# Nanobody substitutions at the interface with a bacterial YtkA-like domain-containing protein

The target was a bacterial YtkA-like domain-containing protein.

Target sequence: MKKLAALFLVSVLGVMGLNAWEQTLKANDLEVKIKSVGNPIKGDNTFILSPTLKGKALEKAIVRVQFMMPEMPGMPAMKEMAQVSEKNGLYEAKTNLSMNGTWQVRVDIKSKEGQVYRAKTSLDL

Starting nanobody (numbered sequentially along the chain): QVQLQESGGGLVQAGGSLRVSCAASGRTDKHWVLAWFRQAPGKEREFLAAMFYAGDTYYGDSVRGRFTISRDYAKNSVDLQLDGLRPEDTAVYYCAAIKLSFTGDSASYTIYWGQGTQVTVSS

Predicted complex (target, then binder):
Amino acid sequence: MKKLAALFLVSVLGVMGLNAWEQTLKANDLEVKIKSVGNPIKGDNTFILSPTLKGKALEKAIVRVQFMMPEMPGMPAMKEMAQVSEKNGLYEAKTNLSMNGTWQVRVDIKSKEGQVYRAKTSLDL
Amino acid sequence: QVQLQESGGGLVQAGGSLRVSCAASGRTDKHWVLAWFRQAPGKEREFLAAMFYAGDTYYGDSVRGRFTISRDYAKNSVDLQLDGLRPEDTAVYYCAAIKLSFTGDSASYTIYWGQGTQVTVSS
Repeated sequence: MKKLAALFLVSVLGVMGLNAWEQTLKANDLEVKIKSVGNPIKGDNTFILSPTLKGKALEKAIVRVQFMMPEMPGMPAMKEMAQVSEKNGLYEAKTNLSMNGTWQVRVDIKSKEGQVYRAKTSLDL
Repeated sequence: QVQLQESGGGLVQAGGSLRVSCAASGRTDKHWVLAWFRQAPGKEREFLAAMFYAGDTYYGDSVRGRFTISRDYAKNSVDLQLDGLRPEDTAVYYCAAIKLSFTGDSASYTIYWGQGTQVTVSS
């Protein structure tokens, strides 16, 4: 049972004129493309994750996506764990983001072979 | 480069009201939170309320229902209305600008403080 620590890597695809949020995250051989369905808003959001390992879609993985605002003086941390479902190696993550501002996005992926990958990025509402 | 100027402090009788204002100059964007704190003599600074960039608010437990944070769009200020004042509300009231940042694996914040404005509540 070996765990591989995920390396945080932020790579931003250029603005596509659609005001949609997109990120490409990398952890060792894993690449995760994550994009919003529409512009991210305060309220209900849907994100699509496309994890690949050496170019092959990562099917039947356990995918967790957490959105967090860090604790600040007098203000506790705010955490939202997305509800994730899979269709053919694409992972749909749904969550309600309760405030505007900057959210840290943490993606945890465990492959069906048990390999663990972690990546982080940020989302501005 | 954010500069904060508080105003509106003073002496007021118990049961009275007072409005403190914080004018923020410089560039603020969605990474900034403007907040009010207070510090009574011999005590730690206490969080009162925060105004997030898009207008969301958060209140500390001790002042919920008595203090109201609001934005004055015309003056570009964040104000705290202090109602039902009591002698224990006597303190220096501080405006703060809190900038969120993300570097590497962590999230952090930096606080920029105003000079403070004295509120004194007499019995």

All structures and binding outcomes described here were predicted by computer rather than measured.

## The CDR2 aromatics and neighboring loops

The first variant combined F52M and Y58S in the binder's CDR2. F52 had rested against target M72, M75 and M99, and Y58 against target M75, P76 and M78. Computed binding went down relative to the starting design, which remained the baseline. The variant could not be placed reliably on the target, but the loss suggested that broad aromatic rings suited these flexible, nonpolar methionines.

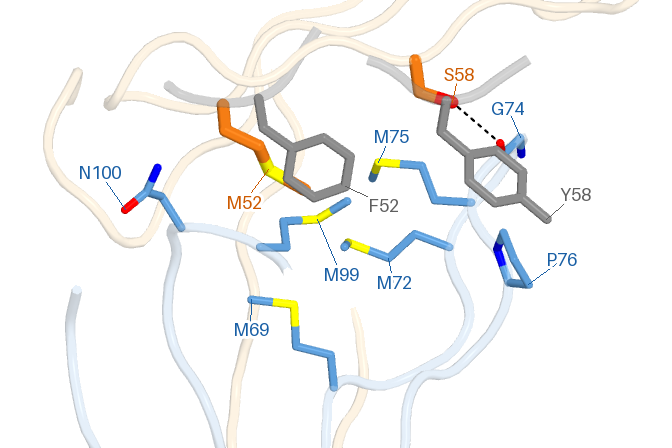
F52M and Y58S near target M72, M75, P76 and M99, with old side chains in gray, new ones in orange and target residues in blue. Throughout, dashed lines are the polar contacts of just the one model drawn; the description keeps to bonds found in a majority of the models.

H31W in CDR1 was paired with F102Q in CDR3. Binder H31 had touched and hydrogen-bonded to target T102, while binder F102 had lain against target T102 and Q104. The variant underperformed in silico and was set aside. Its bound position was uncertain; crowding by tryptophan and loss of the phenyl ring were both possible causes.

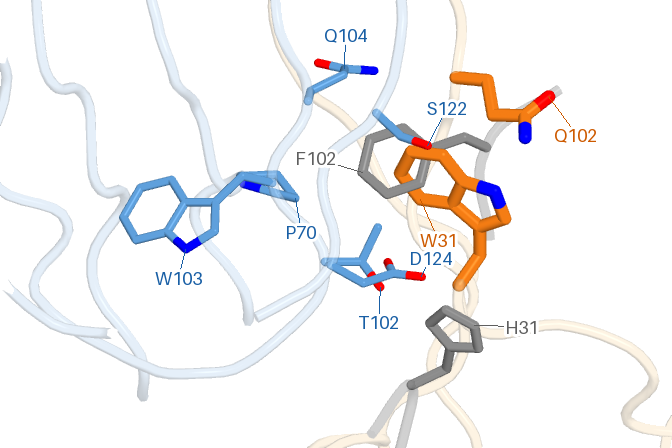
H31W and F102Q near target T102, Q104 and D124.

F52S removed the ring that met target M72, M75 and M99, and D105N altered a CDR3 residue whose hydrogen bond to target K120 ran through the backbone. The modelled interaction got weaker, so the baseline stood. No dependable complex emerged, though serine was probably too small and polar to cover the methionines.

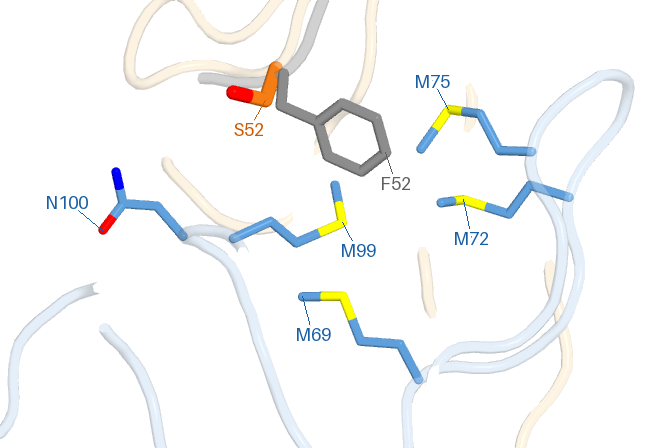
F52S among target M69, M72, M75 and M99.

Y58T replaced the tyrosine beside target M75, P76 and M78, while I98E replaced a CDR3 isoleucine that touched target M72. By the model, this variant was less likely to bind, and it was dropped. Its contacts were unresolved. Either the shorter side chain or a negative charge next to methionine could have been unfavorable.

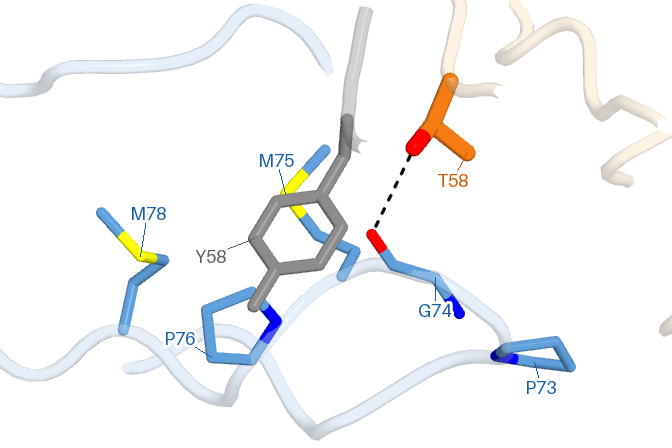
Y58T beside target M75, P76 and M78.

Y58N changed the same contact with target M75, P76 and M78, this time with D105T at the backbone link to target K120. Computed binding fell, and neither substitution was kept. Without a trustworthy structure the cause remained open, although asparagine offered little of tyrosine's nonpolar surface.

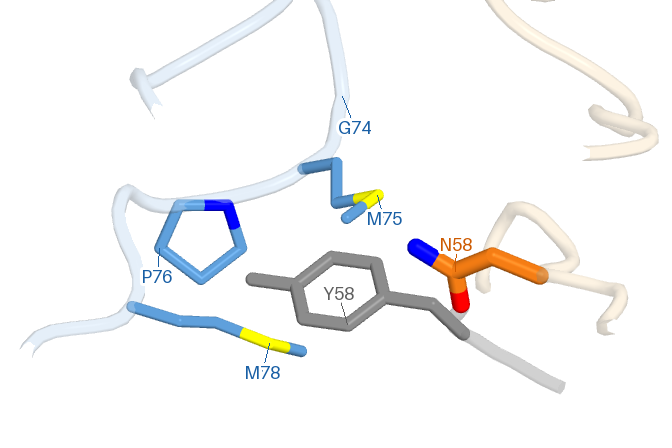
Y58N near target G74, M75, P76 and M78.

Y58H and Y109I replaced two binder tyrosines, the first facing target M75, P76 and M78 and the second, in CDR3, facing target M72 and P73. The result was expected to be a weaker binder and was not retained. No clear binding arrangement was found. Histidine's smaller, more polar ring may have been a poor replacement, but Y109I could also have contributed.

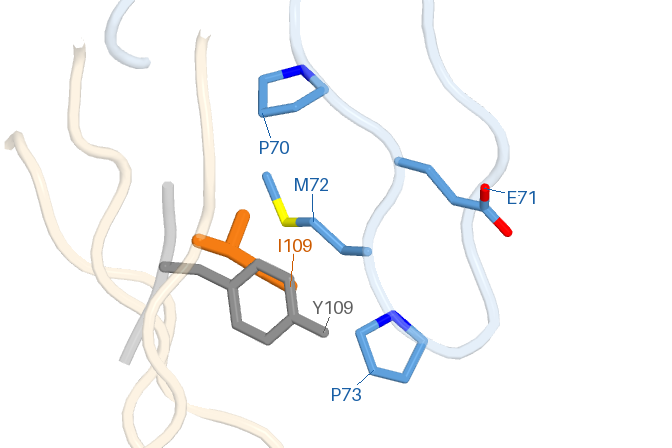
Y109I beside target P70, M72 and P73.

Y58N was next combined with I111S in CDR3. The tyrosine had covered target M75, P76 and M78, and the isoleucine had touched target P73. This variant underperformed the baseline in silico and was discarded. Its placement was unreliable, but both substitutions plausibly removed nonpolar contact with the target's methionine- and proline-rich loop.

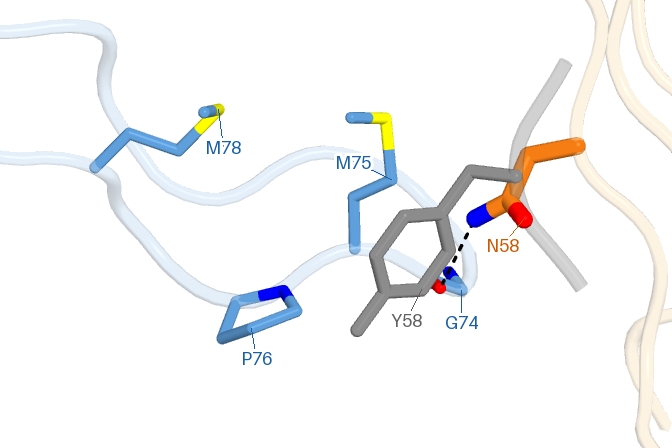
Y58N with target M75, P76 and M78.

## CDR3 and the target's strands

F102Q was paired with G104I. Binder F102 had contacted target T102 and Q104, whereas binder G104 had no consistent partner. Computed binding was about unchanged, and the starting design remained the baseline. The glutamine only grazed target T102, S122 and D124, while the isoleucine settled against target K120 and T121, perhaps offsetting the lost ring.

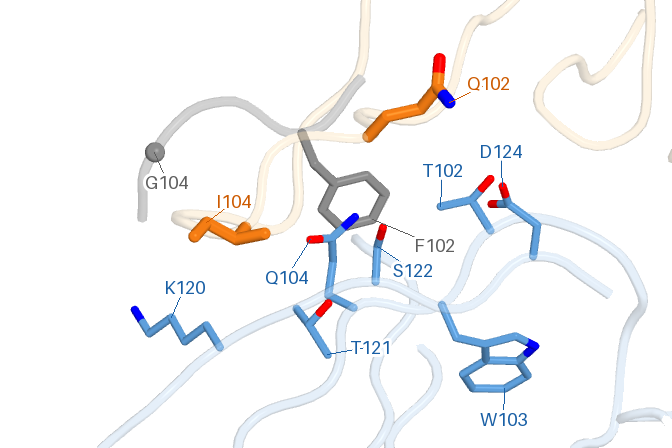
F102Q and G104I near target T102, Q104, K120 and T121.

A107N and Y109V altered an alanine touching target P70 and a tyrosine touching target M72 and P73. The variant performed much like the baseline in silico and was not adopted. Binder N107 kept the P70 contact and hydrogen-bonded to target Q104, while binder V109 reached only M72. Binder D56 also gained a hydrogen bond to target N100, so polar gains may have balanced the reduced packing.

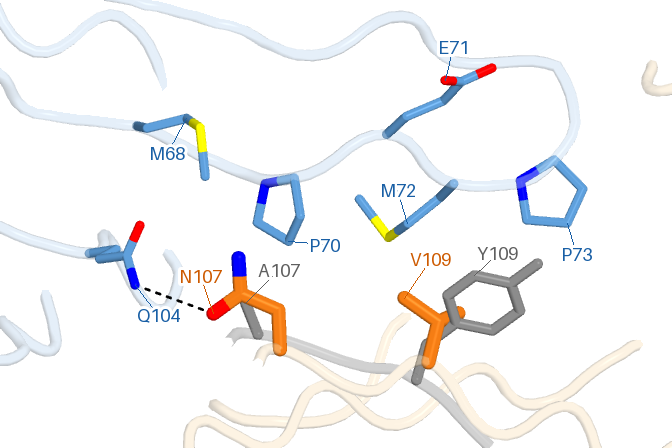
A107N and Y109V near target P70, M72, P73 and Q104.

L100I reshaped a side chain lying against target M72, and D105L replaced the aspartate with a backbone hydrogen bond to target K120. The modelled interaction stayed about as strong, leaving the baseline in place. The isoleucine touched target P70 and M72, the new leucine met target R106 instead of K120, and binder K30 gained a salt bridge to target D124. These additions may merely have compensated for losing the aspartate.

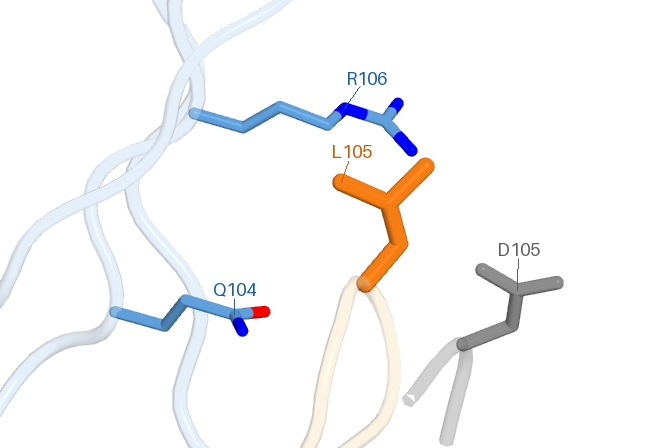
D105L near target Q104 and R106, with the old binder superimposed on the new pose.

## Contacts across the three CDRs

K30W changed a CDR1 lysine lying against target D124, and Y58S removed the ring beside target M75, P76 and M78. The model rated this variant less likely to bind, and it was abandoned. No reliable contacts could be assigned. The result fitted a need for Y58, although tryptophan may also have been ill-suited to an acidic neighbor.

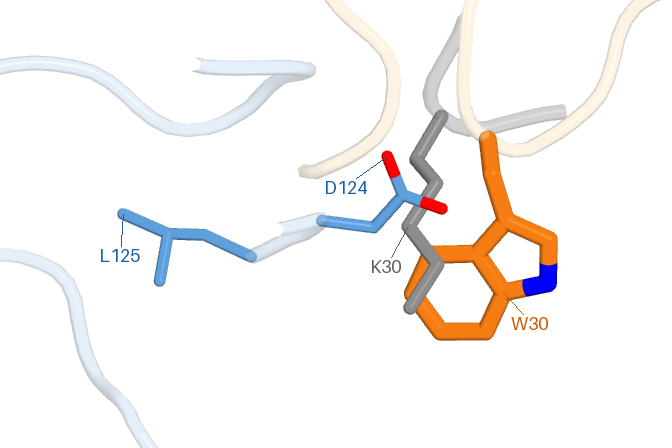
K30W beside target D124 and L125.

D56Q in CDR2 came with Y109G. Binder D56 had touched target M99, formed a salt bridge with target K42 and hydrogen-bonded to the backbone of target N100; Y109 had covered target M72 and P73. Computed binding went down, and the baseline held. The geometry was uncertain, but loss of the charge, the ring or both was the likely cause.

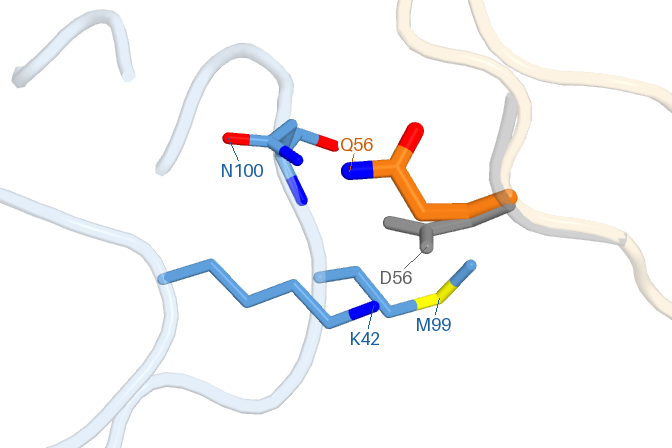
D56Q near target K42, M99 and N100, with the variant superimposed on the earlier design's pose.

D105N and I111L made conservative changes at the backbone link to target K120 and the contact with target P73, respectively. The variant was expected to bind about as well as the baseline and was not carried forward. Asparagine preserved the hydrogen bond, while leucine only brushed P73. Tolerance of D105N here pointed to F52S as the more harmful partner in their earlier pairing.

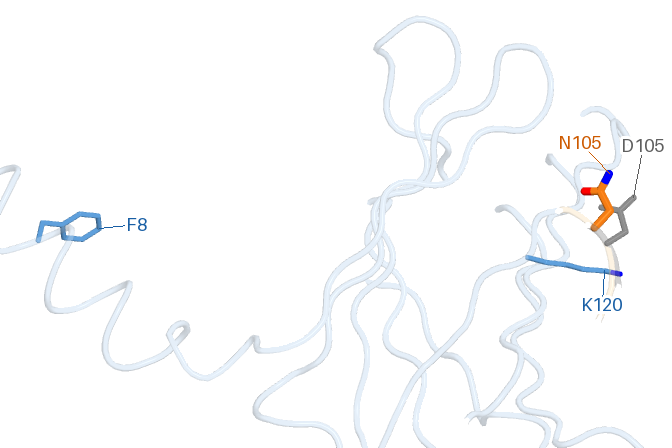
D105N with target F8 and K120.

## The region around target N100, T102 and Q104

H31S replaced the histidine that touched and hydrogen-bonded to target T102, and I98L replaced the isoleucine against target M72. This variant outperformed the starting design in silico and became the baseline. Binder S31 made a backbone hydrogen bond to target T102, and L98 still met M72. Elsewhere, binder framework residue F47 reached target P73, binder L100 reached target P70, and binder D105 gained a backbone hydrogen bond to target R106. The pair may have let the nanobody seat more closely, though their effects could not be separated.

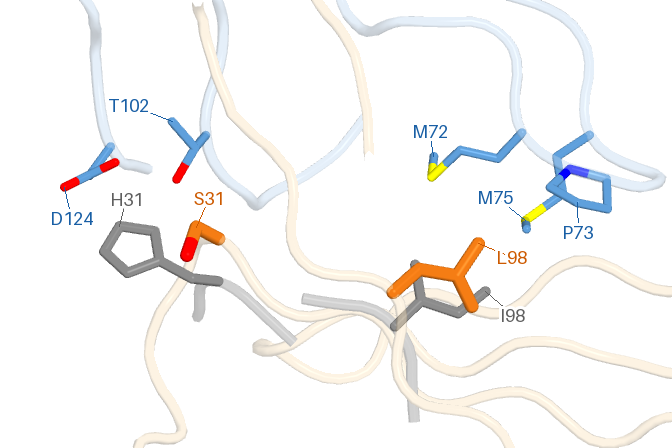
H31S and I98L near target M72, P73 and T102.

On this background, D56G removed the aspartate that engaged target K42, M99 and N100, and Y58R replaced the tyrosine now touching target M75 and P76. The modelled interaction weakened, and both substitutions were rejected. No convincing complex was obtained. Glycine could not preserve the salt bridge, and a charged arginine probably matched the nonpolar loop poorly.

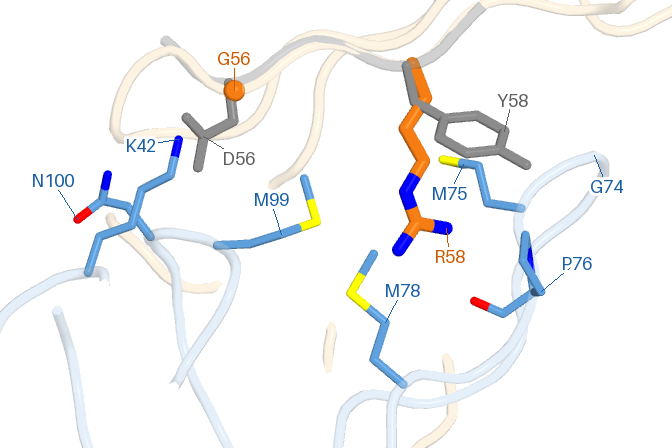
D56G and Y58R near target K42, M75, P76 and N100, with the variant superimposed on the earlier design's pose.

K30S was combined with S106D in CDR3. Binder K30 had lain against target D124 and made a backbone hydrogen bond to target T102; binder S106 had only skimmed target Q104. Computed binding went up sharply, and both substitutions entered the baseline. Binder S30 nestled against target G101 and D124, hydrogen-bonding to D124 and, through both backbone and side chain, to target T102. Binder D106 made only slight contact with target R106, and binder D105 lost its hydrogen bond to that arginine. The contacts suggested that a short hydroxyl side chain let CDR1 approach the target's strand, but neither substitution was tested alone.

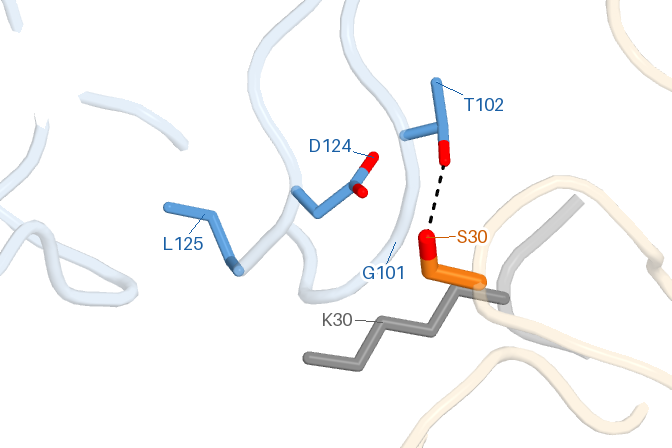
K30S beside target G101, T102 and D124.

F102W and T103S changed adjacent CDR3 residues. The phenylalanine had by then rested on target Q104 and K120, while the threonine had no persistent contact. The variant was expected to be a much stronger binder and became the baseline. Binder W102 spread across target M68, Q104, V105, R106 and K120 and hydrogen-bonded to Q104, whereas binder S103 still lacked a steady partner. Binder L100 gained contact with target T102, and binder D105 regained its bond to target R106 and touched target R118. Tryptophan's larger ring system, which can also donate a hydrogen bond, offered a likely explanation, although T103S could have helped shape the loop.

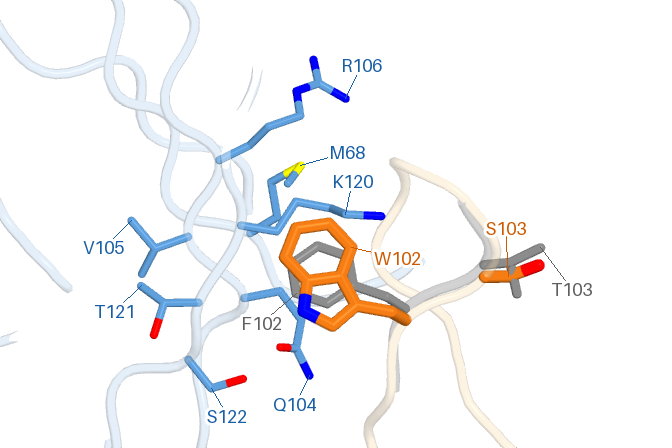
F102W and T103S near target M68, Q104, V105, R106 and K120.

## The interface as a whole

The best design carried K30S, H31S, I98L, F102W, T103S and S106D. It far outperformed the starting nanobody in silico, and its interface was predicted with confidence.

Final sequence: QVQLQESGGGLVQAGGSLRVSCAASGRTDSSWVLAWFRQAPGKEREFLAAMFYAGDTYYGDSVRGRFTISRDYAKNSVDLQLDGLRPEDTAVYYCAALKLSWSGDDASYTIYWGQGTQVTVSS

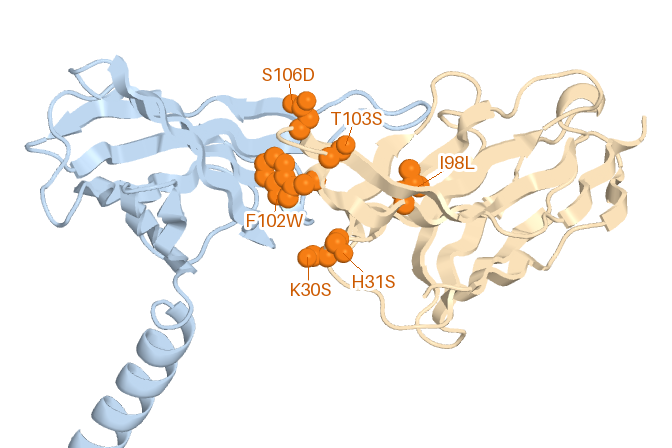
The final complex, with the target in pale blue, the binder in pale orange and side chains that differ from the start as orange spheres.

The predictions favored nonpolar cover for the target's loop from P70 to P76, supplied by binder F52, Y58, L98, L100 and Y109 together with framework F37 and F47. Along the target's strands, they favored small polar residues at binder positions 30 and 31, near target T102 and D124, and a large aromatic at binder position 102. Acidic side chains complemented the target's positive charges: in the final model, binder D56 paired with target K42, binder D105 with target R118 and K120, and binder D106 with target R106. Binder positions 105, 107, 109 and 111 tolerated some substitutions in the starting background.

The changes to avoid, by these predictions, were replacing binder F52, Y58 or D56, placing tryptophan at binder position 30 or 31, and introducing glutamate at binder position 98. Because substitutions always came in pairs, each of these preferences remained an inference.